# Mutating a nanobody against a cold-shock protein

The target is a cold-shock protein from unclassified Deltaproteobacteria.

Target sequence: MSKRVGRIRWFNAQKGYGFVLEDGQEDDIFLHYSAIQSPGYKVLEQGQRVVFWLEATDKGPVAHDVVPIEED

Starting nanobody (both chains numbered sequentially): QVQLQESGGGLVQAGGSLRLSCAASEHLDSFSALGWFRQAPGKEREFVAAIDIDPGNTYYADSVKGRFTISRDNAKRTQYLQMSSLKPEDTAVYYCAAVDYTDYGGYYDYRRYWGQGTQVTVSS

Co-folded model of the target and the binder:
Amino acid sequence: MSKRVGRIRWFNAQKGYGFVLEDGQEDDIFLHYSAIQSPGYKVLEQGQRVVFWLEATDKGPVAHDVVPIEED
Amino acid sequence: QVQLQESGGGLVQAGGSLRLSCAASEHLDSFSALGWFRQAPGKEREFVAAIDIDPGNTYYADSVKGRFTISRDNAKRTQYLQMSSLKPEDTAVYYCAAVDYTDYGGYYDYRRYWGQGTQVTVSS
Repeated sequence: MSKRVGRIRWFNAQKGYGFVLEDGQEDDIFLHYSAIQSPGYKVLEQGQRVVFWLEATDKGPVAHDVVPIEED
Repeated sequence: QVQLQESGGGLVQAGGSLRLSCAASEHLDSFSALGWFRQAPGKEREFVAAIDIDPGNTYYADSVKGRFTISRDNAKRTQYLQMSSLKPEDTAVYYCAAVDYTDYGGYYDYRRYWGQGTQVTVSS
């Protein structure tokens, strides 16, 4: 299973949650701030490019091990 | 049990406007976010708009930015999607959505609720 690539759809920094859109997909994926693997802070801006694992849960897919990356 | 009910769909000429409504069975402040998605025949459901309840920021798909506005009326337990400058490409079943998110300090829970959909058809 390979990591997925996508962008932050939106993120509510006050509440610590948001959604990721995987490249080439239409539906977003739930993201909790605790899944963010970034030194220093756990807040991402809309449009931020990320790599992540998709974790299946009983409530649907969530993003896991989310790492911000630079544009190509 | 959370229930969402869309209304206001219909047939409209290109360039026209419609306002969709979505009534909720609960106060809107009990949710963390509200939103709209749409699904055209033969396509996957796609994001249209969202509003986070606190602080109230709005977000839009690029394809609708500048033409659609999401809003809410807490007293009526209703969210709205104001659509203007409609194009045939906006033809779809529109679904309202709500997100319930709770952080327990050591773990979290979330749930997304969906309405049943309302048809919007934009004729050329």

The structures and binding verdicts here all come from computation, not measurement.

## The CDRs around target Y17 and F30

The first design was S32Q+R112K. In CDR1, S32 rested on target Y17 and made a backbone hydrogen bond to it, while R112 in CDR3 lay against target F19 and formed a salt bridge with D28. What the pair did, basically, was reduce predicted binding. No reliable pose emerged, so keeping the positive charge was apparently not enough to preserve the fit.

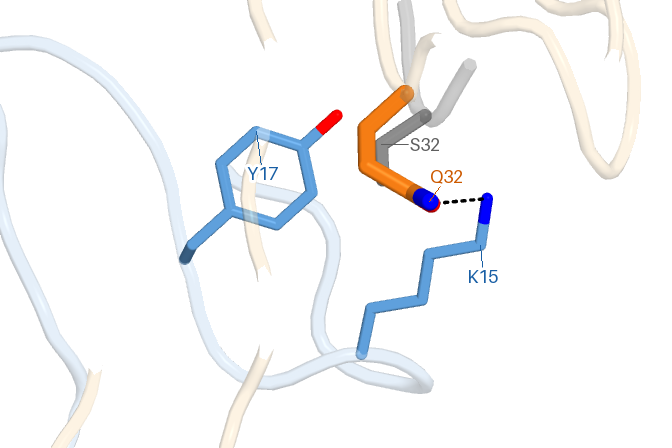
S32Q beside target K15 and Y17, with the old side chain gray, the new one orange and target residues blue. These views use one predicted model apiece and draw its polar contacts as dashes; the discussion ignores those that don't recur across predictions.

Next came N57T+Y101F+Y110W. N57 in CDR2 had no lasting contact. In CDR3, Y110 touched target F30, and Y101 touched target K15, Y17, F30 and H32, hydrogen bonding to H32 and the K15 backbone. For this variant, the computed strength of binding persisted, and the baseline stayed. F101, lacking a hydroxyl, lost both hydrogen bonds, while W110 added target K59, G60 and V62, and binder D52 bonded to target N12. Gains and losses may have cancelled.

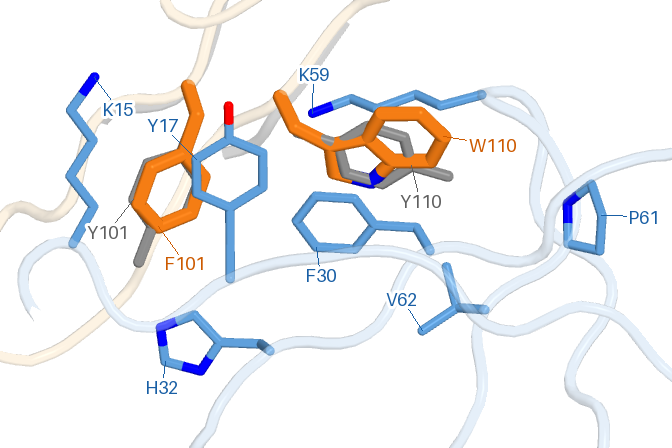
Y101F and Y110W with target K15, Y17, F30, H32, K59 and V62.

I53L+Y59R+Y110F changed two CDR2 residues, I53 with no regular contact and Y59 against target W10 and Q46, plus Y110 on target F30. Modelling suggested poorer binding, with no dependable pose. Losing the aromatic ring beside target W10 is one possible cause.

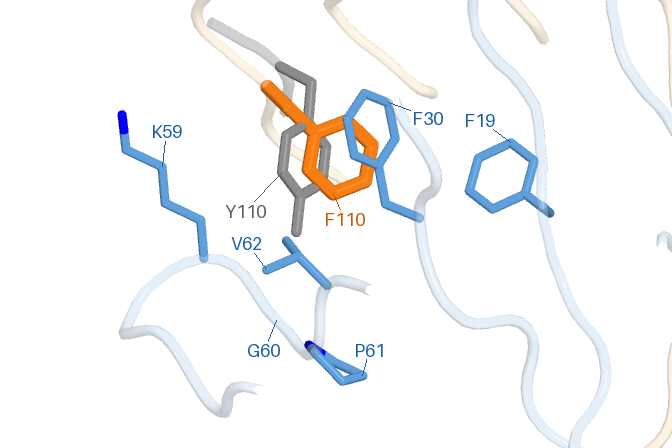
Y110F among target F19, F30, K59 and V62.

D54T+Y110W paired that same CDR3 tyrosine on target F30 with D54 in CDR2, whose backbone hydrogen bonded to target N12. This was a predicted improvement and became the baseline. T54 kept the backbone bond, and W110 again spanned target F30, K59, G60 and V62. The larger ring probably covered more surface, this time with Y101 intact, though T54 may have contributed.

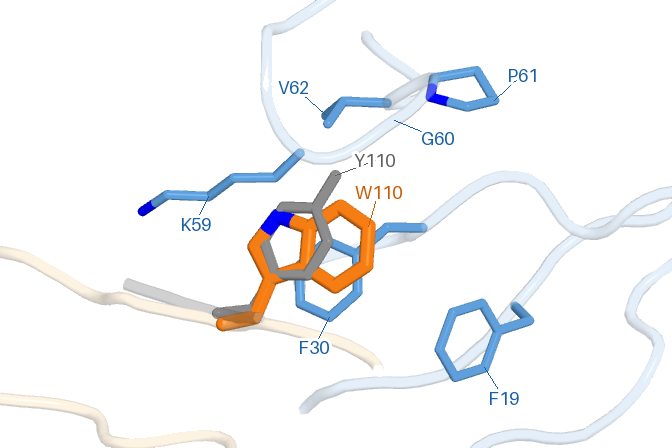
Y110W with target F19, F30, K59, G60 and V62.

## The target's W10 patch and the neighboring loops

In P55F+Y59D, both in CDR2, the proline had only grazed target N12 and Q14, and the tyrosine had leaned on target W10 and Q46. The short version: likely worse binding. F55 settled against target N12 and Q14, and D59 formed a salt bridge with target R9, but its old contacts vanished. Binder S32 and D52 gained contacts while F37, E44 and A50 lost theirs. The salt bridge seemed a poor trade for aromatic packing.

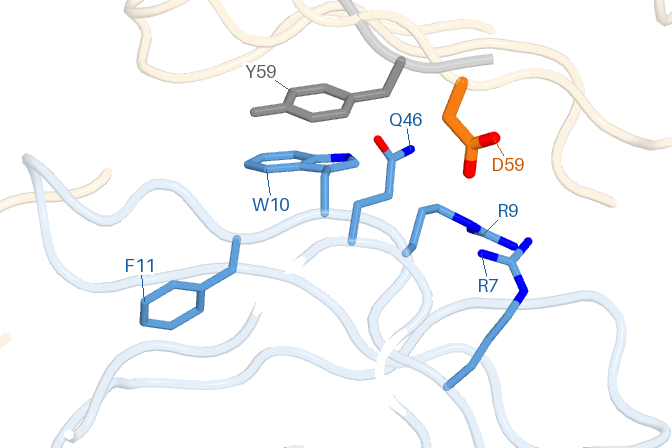
Y59D near target R9, W10, F11 and Q46.

S32L+P55W enlarged the serine on target Y17 and the proline skimming target N12 and Q14. The substitutions sharply reduced predicted affinity and left no credible pose. Either bulky side chain may have crowded the interface.

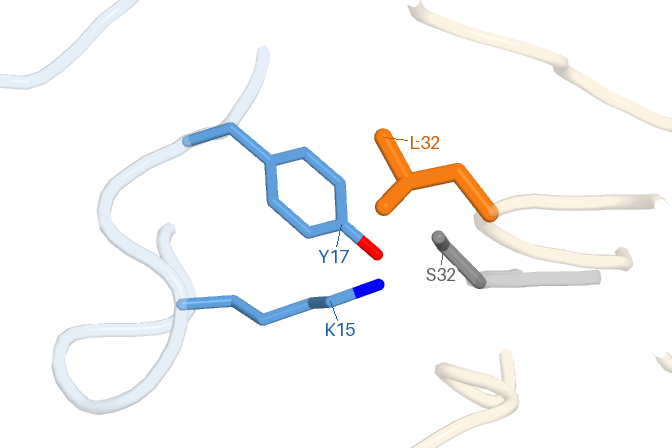
S32L next to target K15 and Y17.

V99Y+D103L+W110M was all CDR3. V99 touched target F19, D103 brushed target H32 and Y33, and W110 covered the target's F30 patch. Predicted binding dropped steeply, and the model could not place the binder with confidence. A flexible methionine may be a poor substitute for a broad ring, though neither other mutation was cleared.

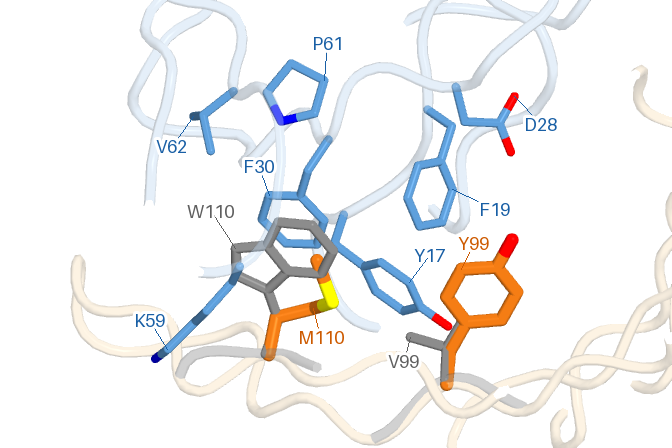
W110M and V99Y overlaid on the earlier pose, with target Y17, F19, F30 and K59.

Y59K+D103Q replaced the ring on target W10 and Q46 and the aspartate at the fringe of target H32 and Y33. Computed binding strength shrank greatly, without a settled pose. Again, a charged residue had displaced the ring at binder position 59, a plausible culprit.

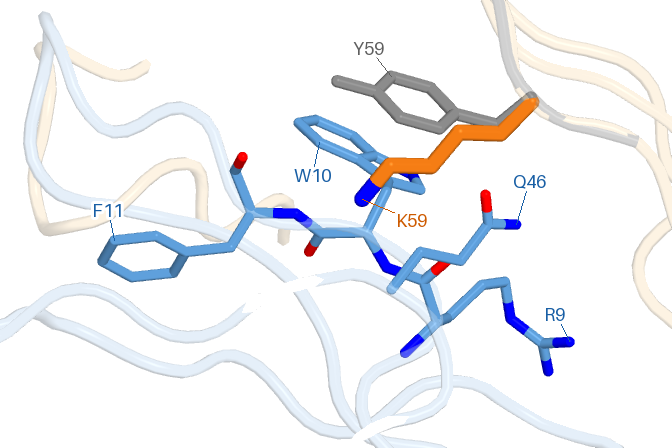
Y59K overlaid on the earlier pose, near target R9, W10 and Q46.

Y59E+Y101N took on two tyrosines, one at target W10 and Q46, the other at target K15, Y17, F30 and H32. Modelling suggested much poorer binding and gave no trustworthy pose. Two aromatic contacts probably went at once.

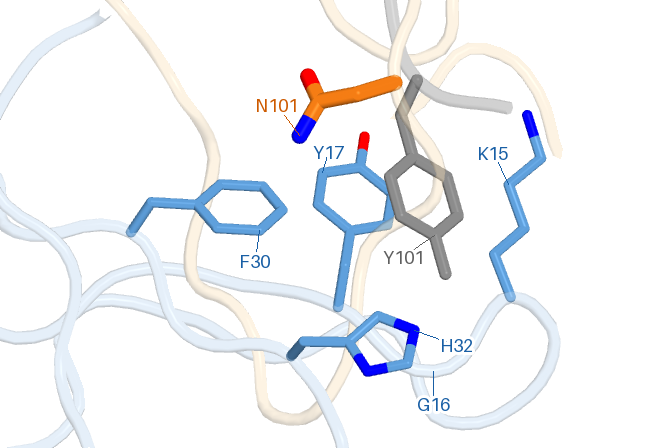
Y101N overlaid on the earlier pose, with target K15, Y17, F30 and H32.

## Around target F19, D28 and H32

S32Q+R112F revisited the serine on target Y17 and the arginine on target F19 and D28. It was a large predicted regression, with no clear pose. All three designs that enlarged S32 had now fared badly, hinting at limited room, although each carried a second mutation.

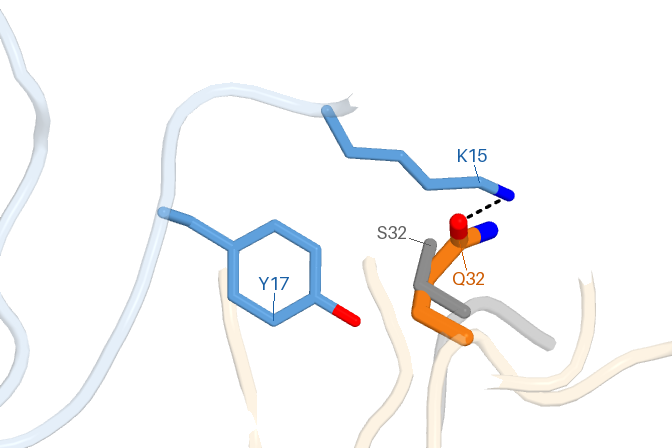
S32Q alongside target K15 and Y17.

T54S+R112I altered the threonine bonded through its backbone to target N12, and the same arginine on target F19 and D28. In short, binding was likely worse. S54 kept its bond and I112 still touched target F19, but the salt bridge was gone with no new packing in return. That presumably outweighed easing the repulsion between binder E46 and target E26.

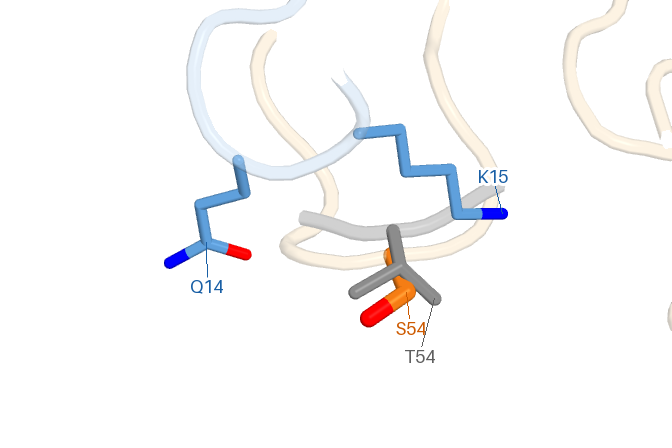
T54S near target Q14 and K15.

Y101L+D103E+R112G changed three CDR3 residues: the tyrosine across target K15, Y17, F30 and H32, the aspartate barely reaching target H32 and Y33, and the arginine at target F19 and D28. The substitutions greatly reduced modelled affinity, and the pose was uncertain. Removing a ring and an entire side chain probably stripped away too much contact.

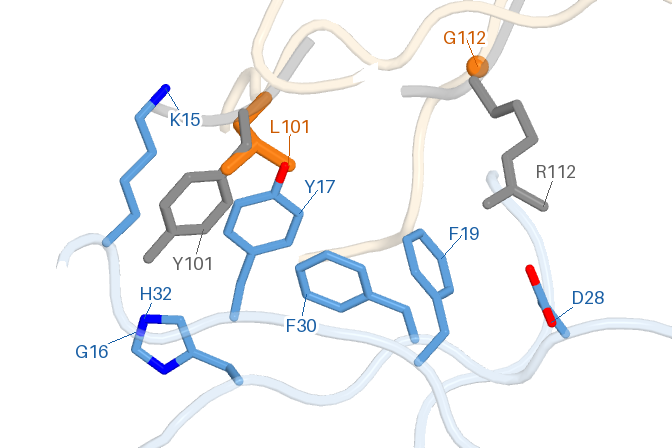
Y101L and R112G overlaid on the earlier pose, with target Y17, F19, D28, F30 and H32.

In A33I+D109Y, the CDR1 alanine had sat against target W10, and the CDR3 aspartate had formed a salt bridge with target K59. The pair cut predicted binding severely, yielding no convincing pose. Crowding at the first site or the lost charge at the second could explain it.

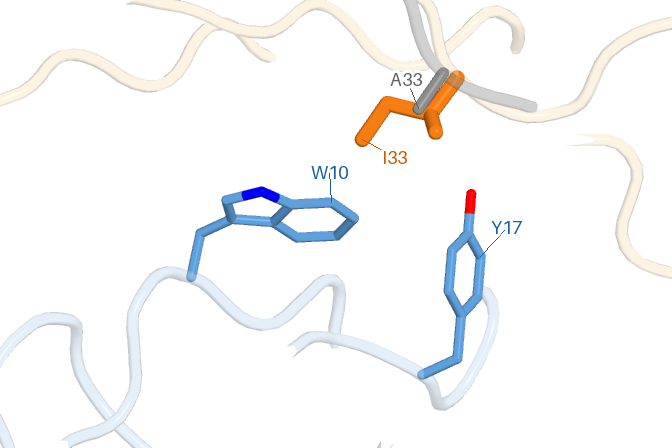
A33I with target W10 and Y17.

T54E+Y101K put charges in place of the threonine at target N12 and the tyrosine at target K15, Y17, F30 and H32. Expected binding strength fell a long way, and no pose was well supported. Lysine lacks a flat face for those rings and might also be repelled by target K15.

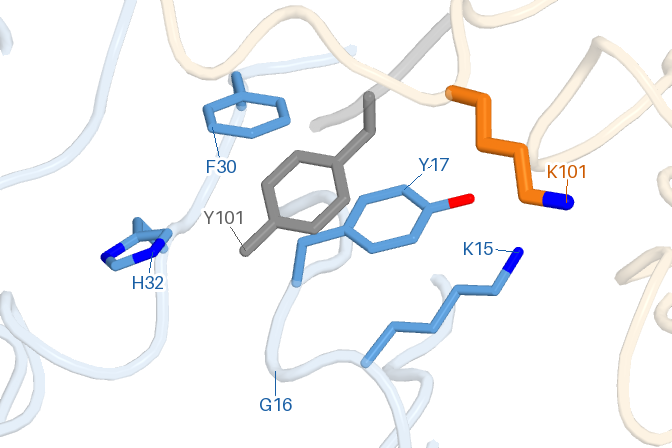
Y101K overlaid on the earlier pose, among target K15, Y17, F30 and H32.

## The target strand from W10 to N12

F31P+Y59W combined a CDR1 residue that had no consistent contact with the tyrosine on target W10 and Q46. Modelling suggested better binding, and this became the baseline. W59 kept both contacts and added target F11, while P31 made no steady contact. Binder D52 bonded to target N12, binder E46 no longer sat near target E26, and Y101 let go of target K15. The wider ring is the likelier explanation, but proline may have helped shape the loop.

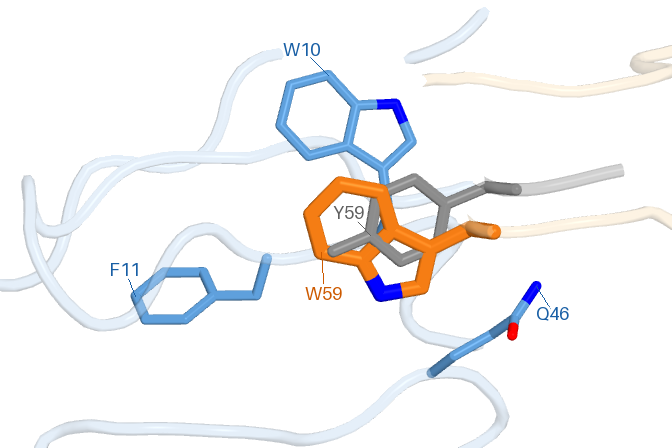
Y59W with target W10, F11 and Q46.

D52S+W59I changed the CDR2 aspartate that touched and hydrogen bonded to target N12, plus the tryptophan on target W10, F11 and Q46. The prediction was a major regression, with no reliable pose. Hydrophobicity without a ring may not suffice at position 59, though D52S could share the blame.

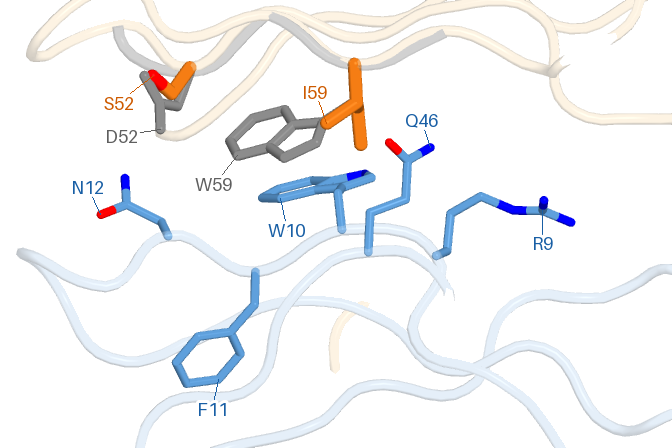
W59I and D52S overlaid on the earlier pose, with target W10, F11, N12 and Q46.

D52R+Y101F altered that aspartate at target N12 and the tyrosine that touched target Y17 and F30 and bonded to H32. The short version: likely far worse binding, and no firm pose. Y101F had appeared in a neutral design earlier, so the long, oppositely charged arginine is the stronger suspect.

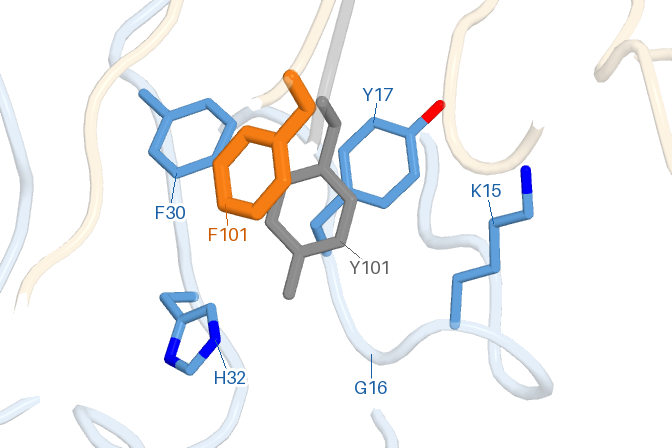
Y101F overlaid on the earlier pose, near target Y17, F30 and H32.

D52P+D109N replaced two aspartates, one bonded to target N12 and one paired with target K59. The substitutions strongly reduced computed affinity, leaving the placement unresolved. Proline cannot supply the side-chain hydrogen bond, nor asparagine the charge, so either loss may have mattered.

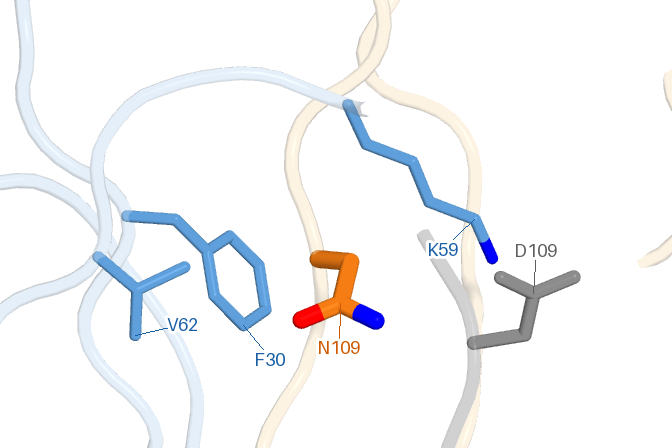
D109N overlaid on the earlier pose, with target F30, K59 and V62.

A50V+V99L+R112W involved A50 in CDR2, on target W10, and two CDR3 residues on target F19, with R112 also bridging to target D28. Together they boosted predicted binding and set a new baseline. V50 stayed on target W10, L99 reached target W10, Y17 and F19, W112 touched target W10 and F19, and T54 picked up target K15.

There were costs. The salt bridges from binder positions 112 and 45 disappeared, as did the packing of F37 on target D28 and of Y101 on target H32. Binder E44 and E46 also came near target acids. Fuller burial of the target's rings probably outweighed all this, though no one mutation can take the credit.

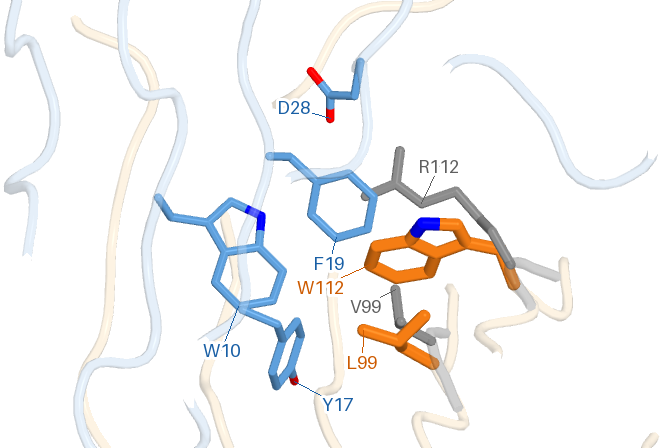
V99L and R112W with target W10, Y17, F19 and D28.

## The whole interface

That design was the best overall, carrying F31P+A50V+D54T+Y59W+V99L+Y110W+R112W. It was predicted to bind far better than the start, with moderate confidence in the modelled interface.

Final sequence: QVQLQESGGGLVQAGGSLRLSCAASEHLDSPSALGWFRQAPGKEREFVAVIDITPGNTWYADSVKGRFTISRDNAKRTQYLQMSSLKPEDTAVYYCAALDYTDYGGYYDWRWYWGQGTQVTVSS

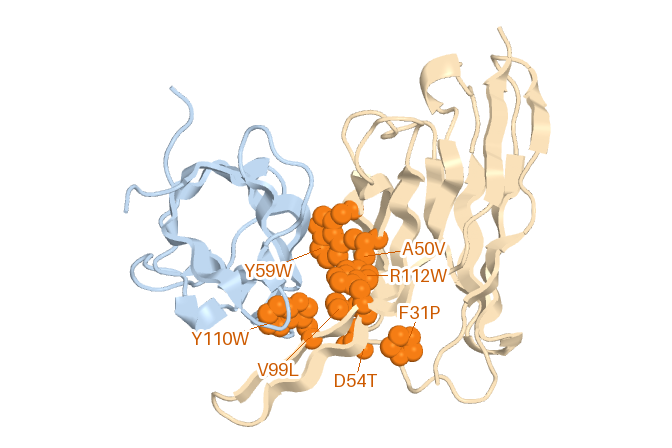
The final complex, target pale blue and binder pale orange, with mutated side chains as orange spheres.

The predictions favored covering the target's exposed rings, W10, Y17, F19 and F30, with well-fitted aromatic and hydrophobic side chains. On the binder, that meant tryptophan at 59 and 110, aromatics at 101 and 108, and V50, L99 and W112 as a group around target W10 and F19. They also favored keeping binder D52 for target N12 and D109 for target K59, whereas the salt bridges to target D27 and D28 could be traded for enough packing.

Since mutations always came in combinations, the cautions are inferences too. The predictions argued against non-aromatic residues at binder positions 59, 101 and 110, larger side chains at 32, 33 and 55, and giving up R112 without gaining contact in return.